# Nanobody variants against a VRR-NUC domain-containing protein

A tryptophan, the second-to-last residue of the target sequence, marks the site where this nanobody (VHH) meets a VRR-NUC domain-containing protein. All structures and binding outcomes here are computed by a model, and none is measured.

Target sequence: MRTEKDIENYLKKKTKGLCLKFTSPGTIGVPDRIVVMNTGTFFVEVKAPGKKPRPSQVAMHKKIKEAGQHVWVVDSYESVDMALKEMENWV

Starting nanobody: QVQLQESGGGLVQAGGSLRLSCTTSGFTISFSVISWFRQAPGEEREFVGAIDSVLDDIDYADSVKGRFTISRDNAKNTFYLQMNSLKTEDTAVYYCAKQYGDGDTRPPGPVAYWGQGTQVTVSS

The two are predicted to dock like this:
């Protein structure tokens, strides 16, 4: 049974660039990772299979969207692969 | 591999109804924004509406508000466009689309994947 940690490790392994832990002391709900690659810099929220972002995370994702950026939510190896492919094709 | 397949198009008389389906695979629909667009002959692709599955936020183009309804069935990996009170102006090829990342409902964000489209023809 895959865990959130397994999904996060897969993301780190498959990223063609940097996959950095993102923290913001004093701010709740920030995404788990920042992915830095030649097409841009991207936020990623990692969840255990079938789990959704918590309300505080959803609120923070909305603020990030209002600032003109996006968050990718991943909960499986397949969604990690899809997210990275979208990032690789980012215009 | 991401796929979107529209179905349910056809010929309908003005004032009638149709329900379009968008069956998806290769992504988690509960984390995605799915948009519906349409394109009439000789025109550019026009936004119809979008659903943000995380926020349960739905928005529609002004031209279809009150007549069209977007919904989803997570168990079937399917999105729906219920079209009521159809007008001849609604004649178009209808596309579903998955946006990049967590997307936007209105204005729509950039589209990562398009479906093949399904023809809707509304006769007078």
């Amino acid at each position: 049974m895959r865990t959130e940690k397994d999904i996060e490790n897969y993301l780190k392994k498959k990223t063609k660039g940097l996959c950095l832990k993102f923290t913001s002391p004093g701010t709740i709900g920030v995404p788990d990772r920042i992915v830095v690659m030649n097409t841009g810099t991207f936020f990623v929220e990692v969840k255990a299979p079938g789990k959704k972002p918590r309300p505080s995370q959803v609120a923070m994702h909305k603020k990030i969207k209002e600032a003109g950026q996006h968050v990718w939510v991943v909960d499986s190896y397949e969604s990690v692969d899809m997210a990275l492919k979208e990032m690789e094709n980012w215009v | 591999q991401v796929q979107l397949q529209e179905s349910g198009g056809g010929l309908v008389q003005a004032g009638g109804s149709l329900r379009l389906s968008c069956t998806t695979s290769g992504f988690t629909i509960s984390f995605s924004v799915i948009s519906w667009f349409r394109q009439a002959p000789g025109e550019e692709r026009e936004f119809v509406g979008a659903i943000d599955s995380v926020l349960d936020d739905i928005d529609y183009a002004d031209s279809v508000k009150g007549r069209f309804t977007i919904s989803r069935d997570n168990a079937k990996n399917t999105f729906y466009l219920q079209m009521n009170s159809l007008k001849t102006e609604d004649t178009a090829v209808y596309y579903c689309a998955k946006q990049y990342g967590d997307g936007d409902t209105r204005p729509p964000g950039p589209v990562a994947y398009w479906g093949q489209g399904t023809q809707v023809t509304v006769s007078s």

Numbering runs sequentially along each chain and follows no antibody scheme. The binder's CDR3 lies across that tryptophan, target W90, and also reaches helical E86 and the strand around V71. CDR1 sits by target D75 and M82, and CDR2 by target V58 and K65. Each variant changes the binder and is compared with the running best, initially the starting design.

## G103N

G103 in CDR3 hydrogen-bonds to target K65 through its backbone. With asparagine here, the variant scores far below the starting design. The model finds no reliable binding arrangement, possibly because the loop needs glycine's small size or backbone freedom.

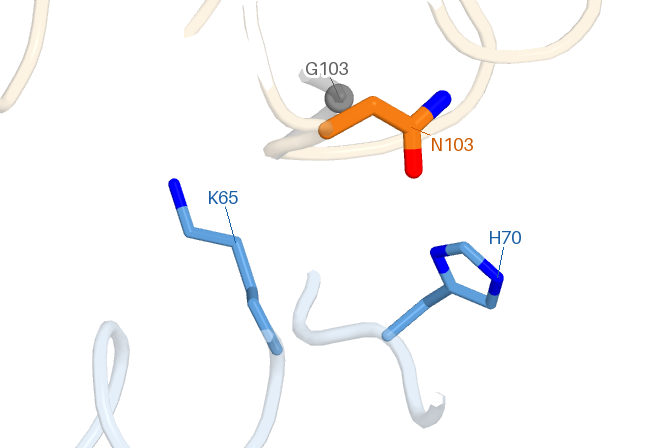
G103N beside target K65 and H70, with the old side chain in gray, the new one in orange and target residues in blue. Here and below, any dashes link polar atoms that lie close in one sampled model; some don't hold up in repeat predictions, and the text doesn't count them.

## F27L

F27 in CDR1 rests against target M82. Changing it to leucine has essentially no predicted effect, and the change is not kept. Leucine still meets M82, suggesting that a smaller hydrophobic group serves as well as the ring. Elsewhere, binder D102 takes over from D52 in a salt bridge to target K65.

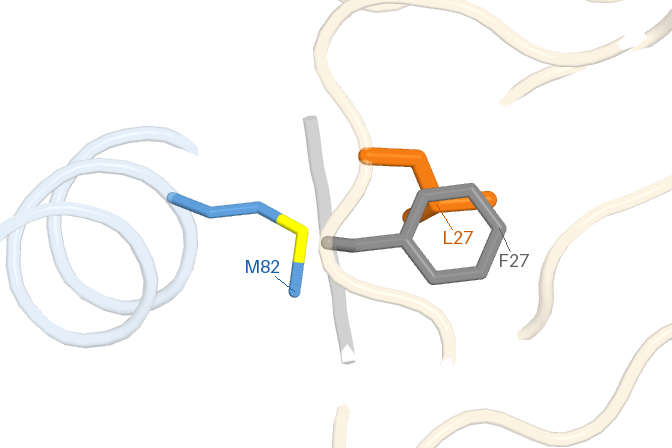
F27L beside target M82.

## Y100G

Y100 in CDR3 lies against target W72, E86 and W90 and hydrogen-bonds to the backbone of N89. Reducing it to glycine is predicted to destabilize the complex. G100 only grazes E86, and binder D102 loses its backbone pairing with target V71. The likely cost is leaving the target's tryptophans uncovered and the loop less firmly held.

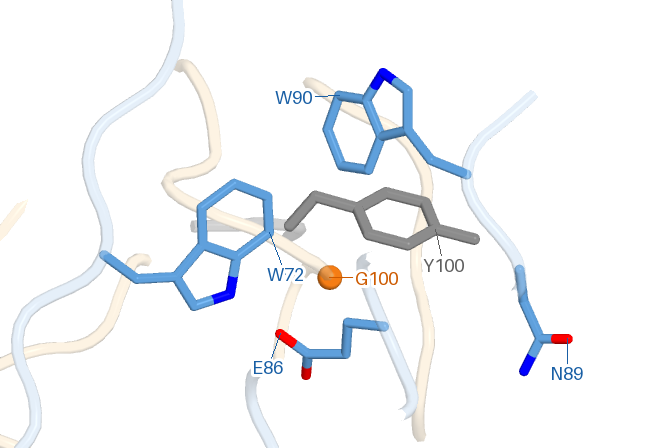
Y100G with target W72, E86, N89 and W90.

## Y100F

Phenylalanine keeps the ring that meets target W72, E86 and W90 but lacks the hydroxyl available to bond with N89. This variant scores above the starting design and becomes the running best. The hydrogen bond is gone, while the ring now also reaches target F42 and H70. This largely aromatic pocket probably accepts a nonpolar ring tip more readily than a hydroxyl.

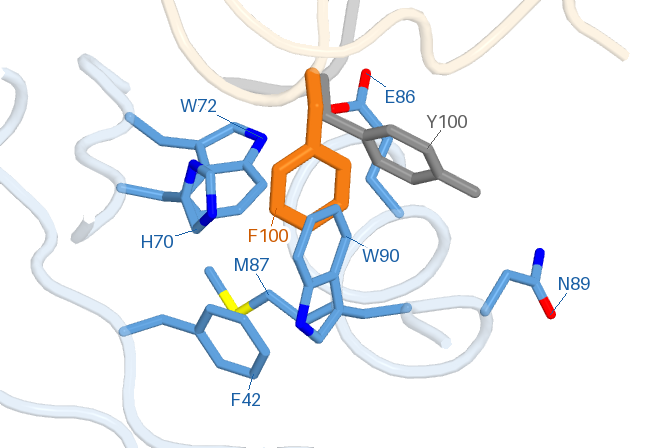
Y100F among target F42, H70, W72, E86, M87, N89 and W90.

## F27G + T28V + G103F

In CDR1, F27 contacts target M82, and T28 brushes S79 and M82. In CDR3, the G103 backbone bonds to target K65. Changed to glycine, valine and phenylalanine respectively, they give a variant far less likely to bind, by the model, with no dependable placement on the target. No single change can be blamed, although losing G103 is a feature shared with G103N.

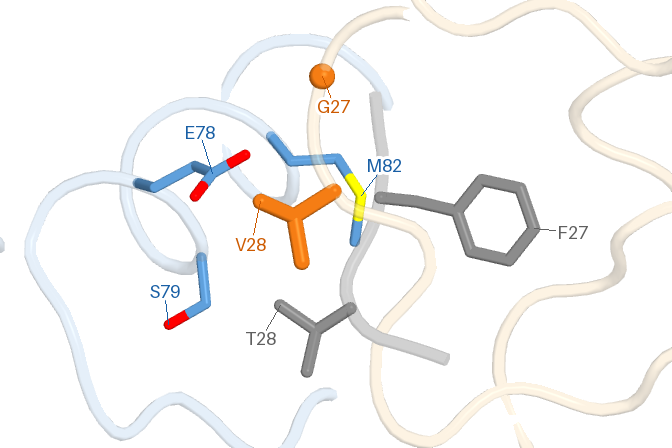
T28V and F27G near target E78, S79 and M82, with the variant laid onto the earlier design's pose.

## F31Y

F31 in CDR1 sits against target K52, V73 and D75. Adding a hydroxyl to make tyrosine has a negative predicted effect. Y31 hydrogen-bonds to D75 and touches target S79, but leaves K52 and V73. The polar bond apparently does not repay the lost nonpolar contact.

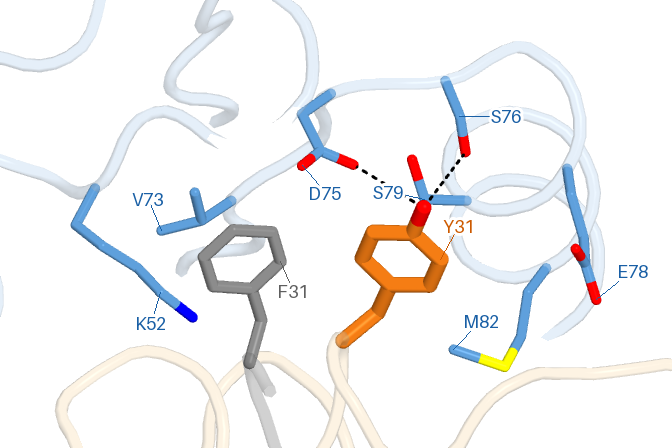
F31Y with target K52, V73, D75, S79 and their neighbors.

## F31R

Arginine replaces the same ring, again beside target K52, V73 and D75. The variant is inferior by the score. R31 forms a salt bridge with D75 and a hydrogen bond to the backbone of target K51, but gives up V73. Even a complementary charge seems a poor substitute for phenylalanine's hydrophobic surface.

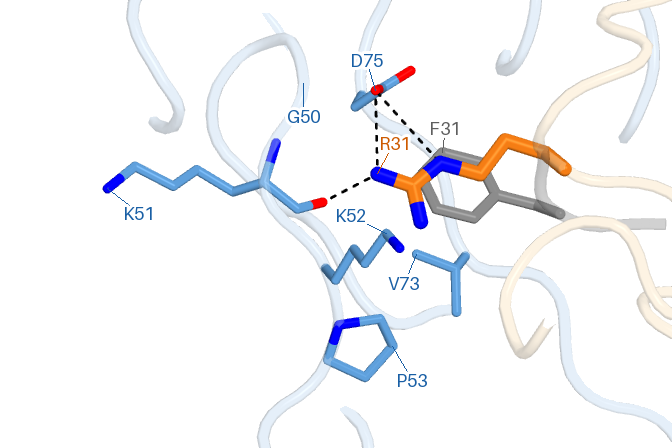
F31R with target K51, K52, V73, D75 and their neighbors.

## D102L + P110S + A112S

All three positions lie in CDR3. D102 forms a salt bridge with target K65 and pairs backbone to backbone with V71, P110 leans on target H70 and W90, and A112 just reaches target E86. Together, leucine and the two serines are predicted to stabilize the complex, and all are carried forward.

L102 retains the packing and backbone bond with V71, while binder D52 regains the salt bridge to K65 that it lost with Y100F. S110 only skims W90, S112 hydrogen-bonds to E86, and binder L55 gains contact with target K62. The new bond or the less polar side chain beside V71 may help, but their contributions cannot be separated.

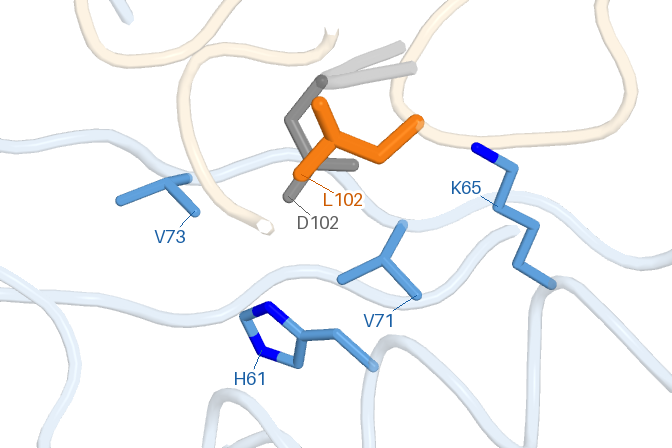
D102L with target H61, K65, V71 and V73.

## T105P

T105 in CDR3 makes no consistent contact with the target. The proline variant is superior by the score and becomes the running best. P105 only brushes target K65, and binder F31 loses contact with target K52, so contacts do not explain the gain. Proline may help hold the loop in its bound shape.

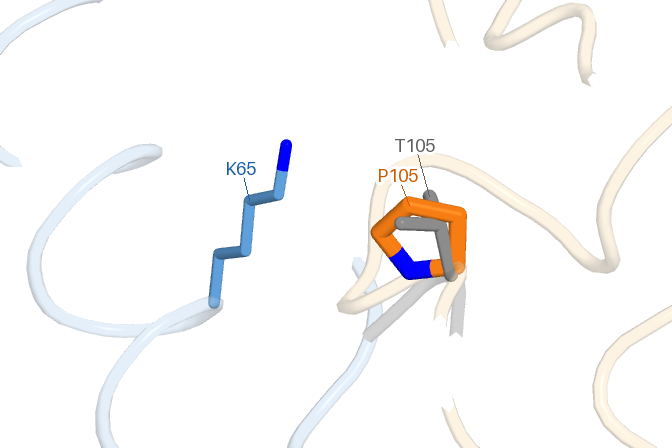
T105P near target K65.

## F31Y with the altered CDR3

Tyrosine again replaces F31, which now rests on target V73 and D75. The variant scores far below the running best. Y31 keeps both contacts and adds hydrogen bonds to D75 and the backbone of target K51, so the contacts alone do not account for the drop. All the variants at this position are consistent with a penalty for drawing a polar group out of water.

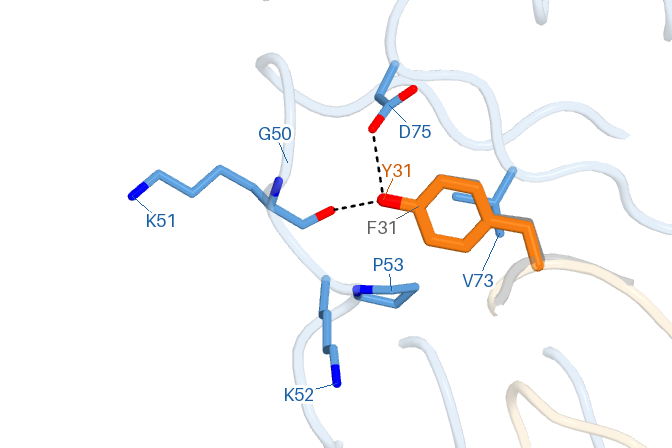
F31Y with target K51, V73, D75 and their neighbors.

## D104L

D104 in CDR3 makes only glancing contact with target K65. Leucine here is predicted to destabilize the complex greatly, and the model cannot place the binder with confidence. The aspartate may support the loop's shape or provide useful negative charge near target K62 and K65.

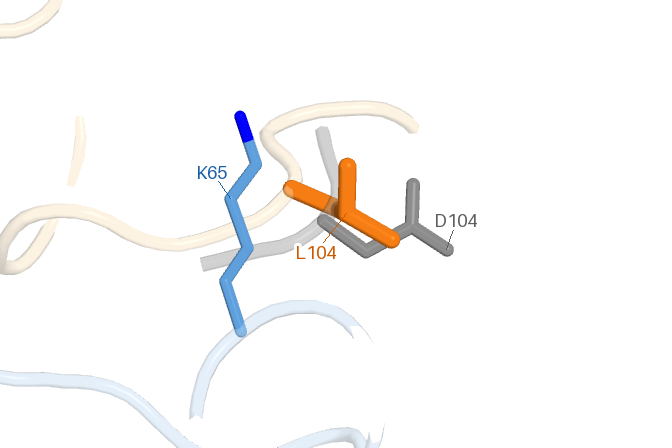
D104L near target K65.

## G101S

The backbone of G101 in CDR3 hydrogen-bonds to target E86. The predicted effect of serine is strongly negative, and no convincing complex emerges. Between binder F100 and L102, both held against the target, even a small side chain may disturb the backbone fit.

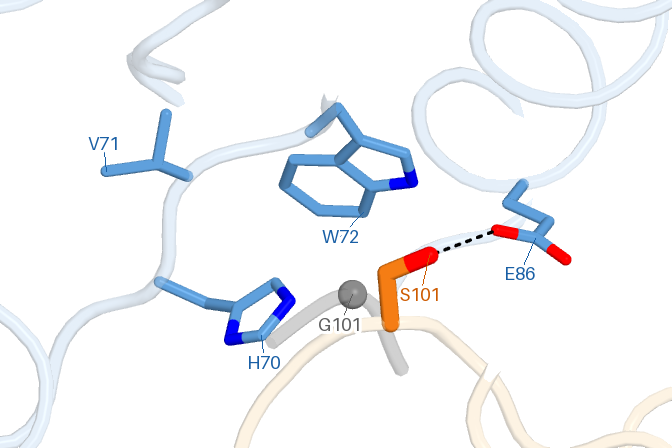
G101S with target H70, V71, W72 and E86.

## D52W

D52 in CDR2 forms a salt bridge with target K65. With tryptophan in its place, the nanobody is far less likely to bind, by the model. Its position on the target is uncertain, and either lost charge or added bulk could be responsible.

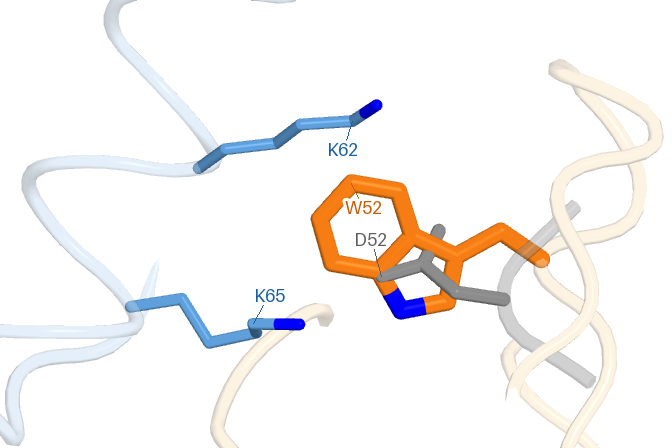
D52W near target K62 and K65.

## S110M

S110 in CDR3 lightly touches target W90. The methionine variant scores below the running best. M110 lies against target H70 and W90, and binder F31 recovers its contact with target K52. These added contacts do not explain the decline, though confining a long, flexible side chain may carry a cost.

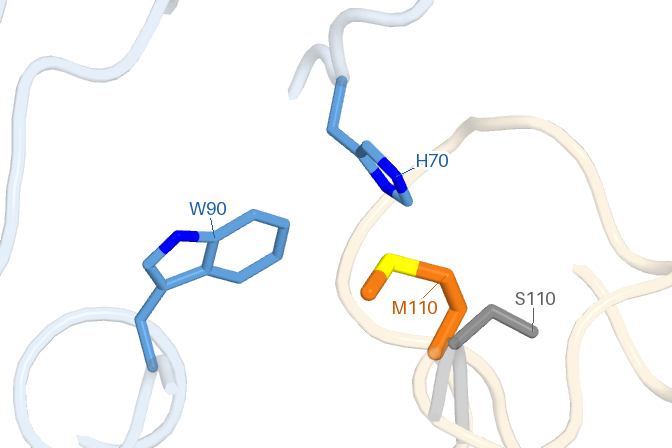
S110M beside target H70 and W90.

## S112N

S112 in CDR3 sits against target E86 and hydrogen-bonds to it. Asparagine is inferior by the score. N112 scarcely reaches E86, and binder F100 loses contact with target F42, H70 and M87. The longer side chain probably fits less well and unseats the nearby ring.

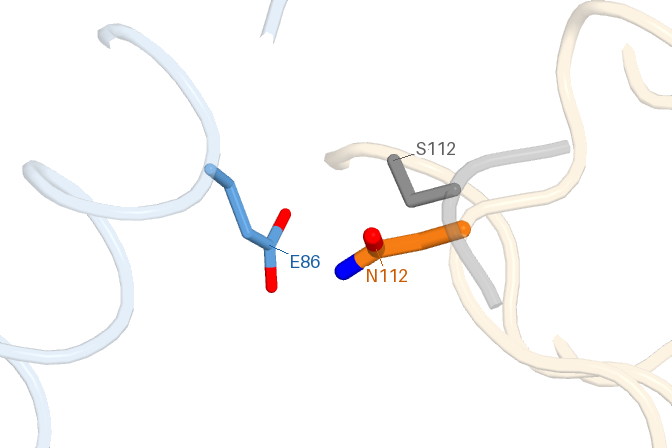
S112N beside target E86.

## S110D

Aspartate replaces the CDR3 serine at the edge of target W90. This change is predicted to destabilize the complex severely. D110 lies against W90, and framework residue V2 of the binder loses contact with target M82. As with methionine, extra size seems unhelpful, and a negative charge beside the ring and near target E86 may add to the penalty.

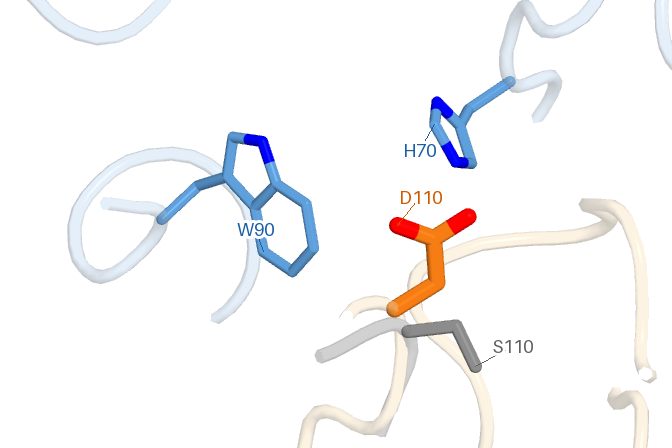
S110D beside target H70 and W90.

## F100M + G101Y + S112R

In CDR3, F100 fills the pocket formed by target F42, H70, W72, E86, M87 and W90, while G101 and S112 hydrogen-bond to E86. With methionine, tyrosine and arginine respectively, the variant scores far below the running best.

The binder shifts on the target. M100 keeps only H70, W72 and W90, Y101 meets target H61, V71 and V73, and R112 moves against W90. Losing E86 at all three positions is a plausible cause, but no change is tested alone.

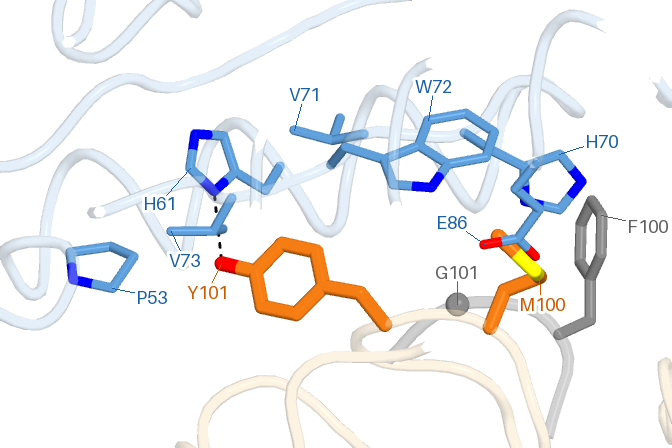
F100M and G101Y near target H61, H70, V71, W72, V73 and E86, with the old binder laid onto the new pose.

## D52G

Glycine removes the CDR2 side chain that pairs with target K65. The predicted effect is strongly negative, with no trustworthy bound arrangement. Since glycine and tryptophan both fare poorly, bulk alone is an unlikely explanation. Yet F27L and Y100F lose this salt bridge without scoring lower, so aspartate may also support the binder's own loop structure.

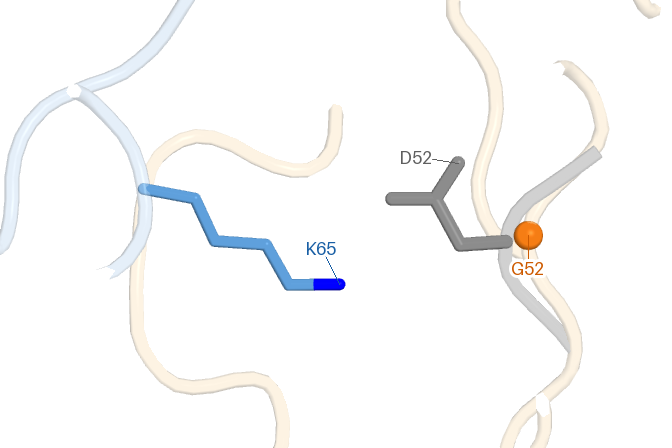
D52G near target K65, with the variant laid onto the earlier design's pose.

## Q99V

Q99 in CDR3 has only marginal contact with target E86. Valine makes the nanobody more likely to bind, by the model, and is kept. V99 touches E86 just as lightly, so contacts offer no explanation. Its branched side chain may favor an extended backbone leading into binder F100.

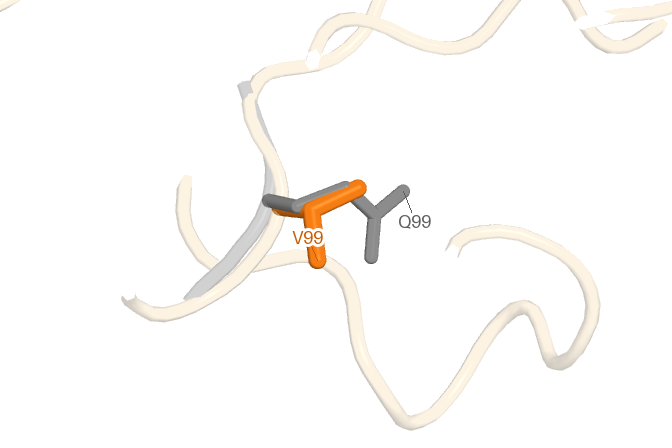
Q99V, with no target residue close enough to be drawn.

## Q99V + Y100F + D102L + T105P + P110S + A112S

The overall best design carries these six changes. It scores far above the starting nanobody, and its interface is predicted with confidence.

Final nanobody: QVQLQESGGGLVQAGGSLRLSCTTSGFTISFSVISWFRQAPGEEREFVGAIDSVLDDIDYADSVKGRFTISRDNAKNTFYLQMNSLKTEDTAVYYCAKVFGLGDPRPPGSVSYWGQGTQVTVSS

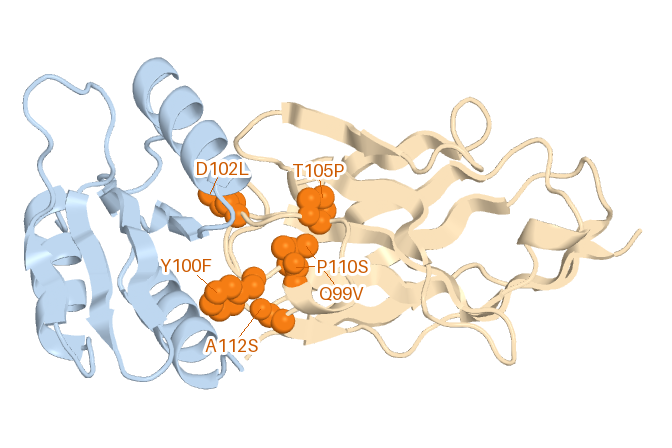
The whole final complex, with the target in pale blue, the binder in pale orange and side chains that differ from the start as orange spheres.

The predictions favor an interface built around CDR3. Phenylalanine at binder position 100 fills the pocket around target W72 and W90, G101 bonds to target E86, and L102 pairs with the target strand at V71. A small hydrogen-bonding serine at 112 also engages E86, together with binder K98 and Y113. On the flanks, the model prefers a nonpolar ring at 31 against target V73 and aspartate at 52 facing target K65, while binder L55 covers target V58 and K62.

Positions with little side-chain contact matter too: the predictions favor valine at 99, glycine at 103, aspartate at 104, proline at 105 and a small, neutral residue at 110. They argue against polar groups at 31, removing the ring at 100, adding side chains at 101 or 103, giving up either aspartate, and enlarging the serines at 110 or 112.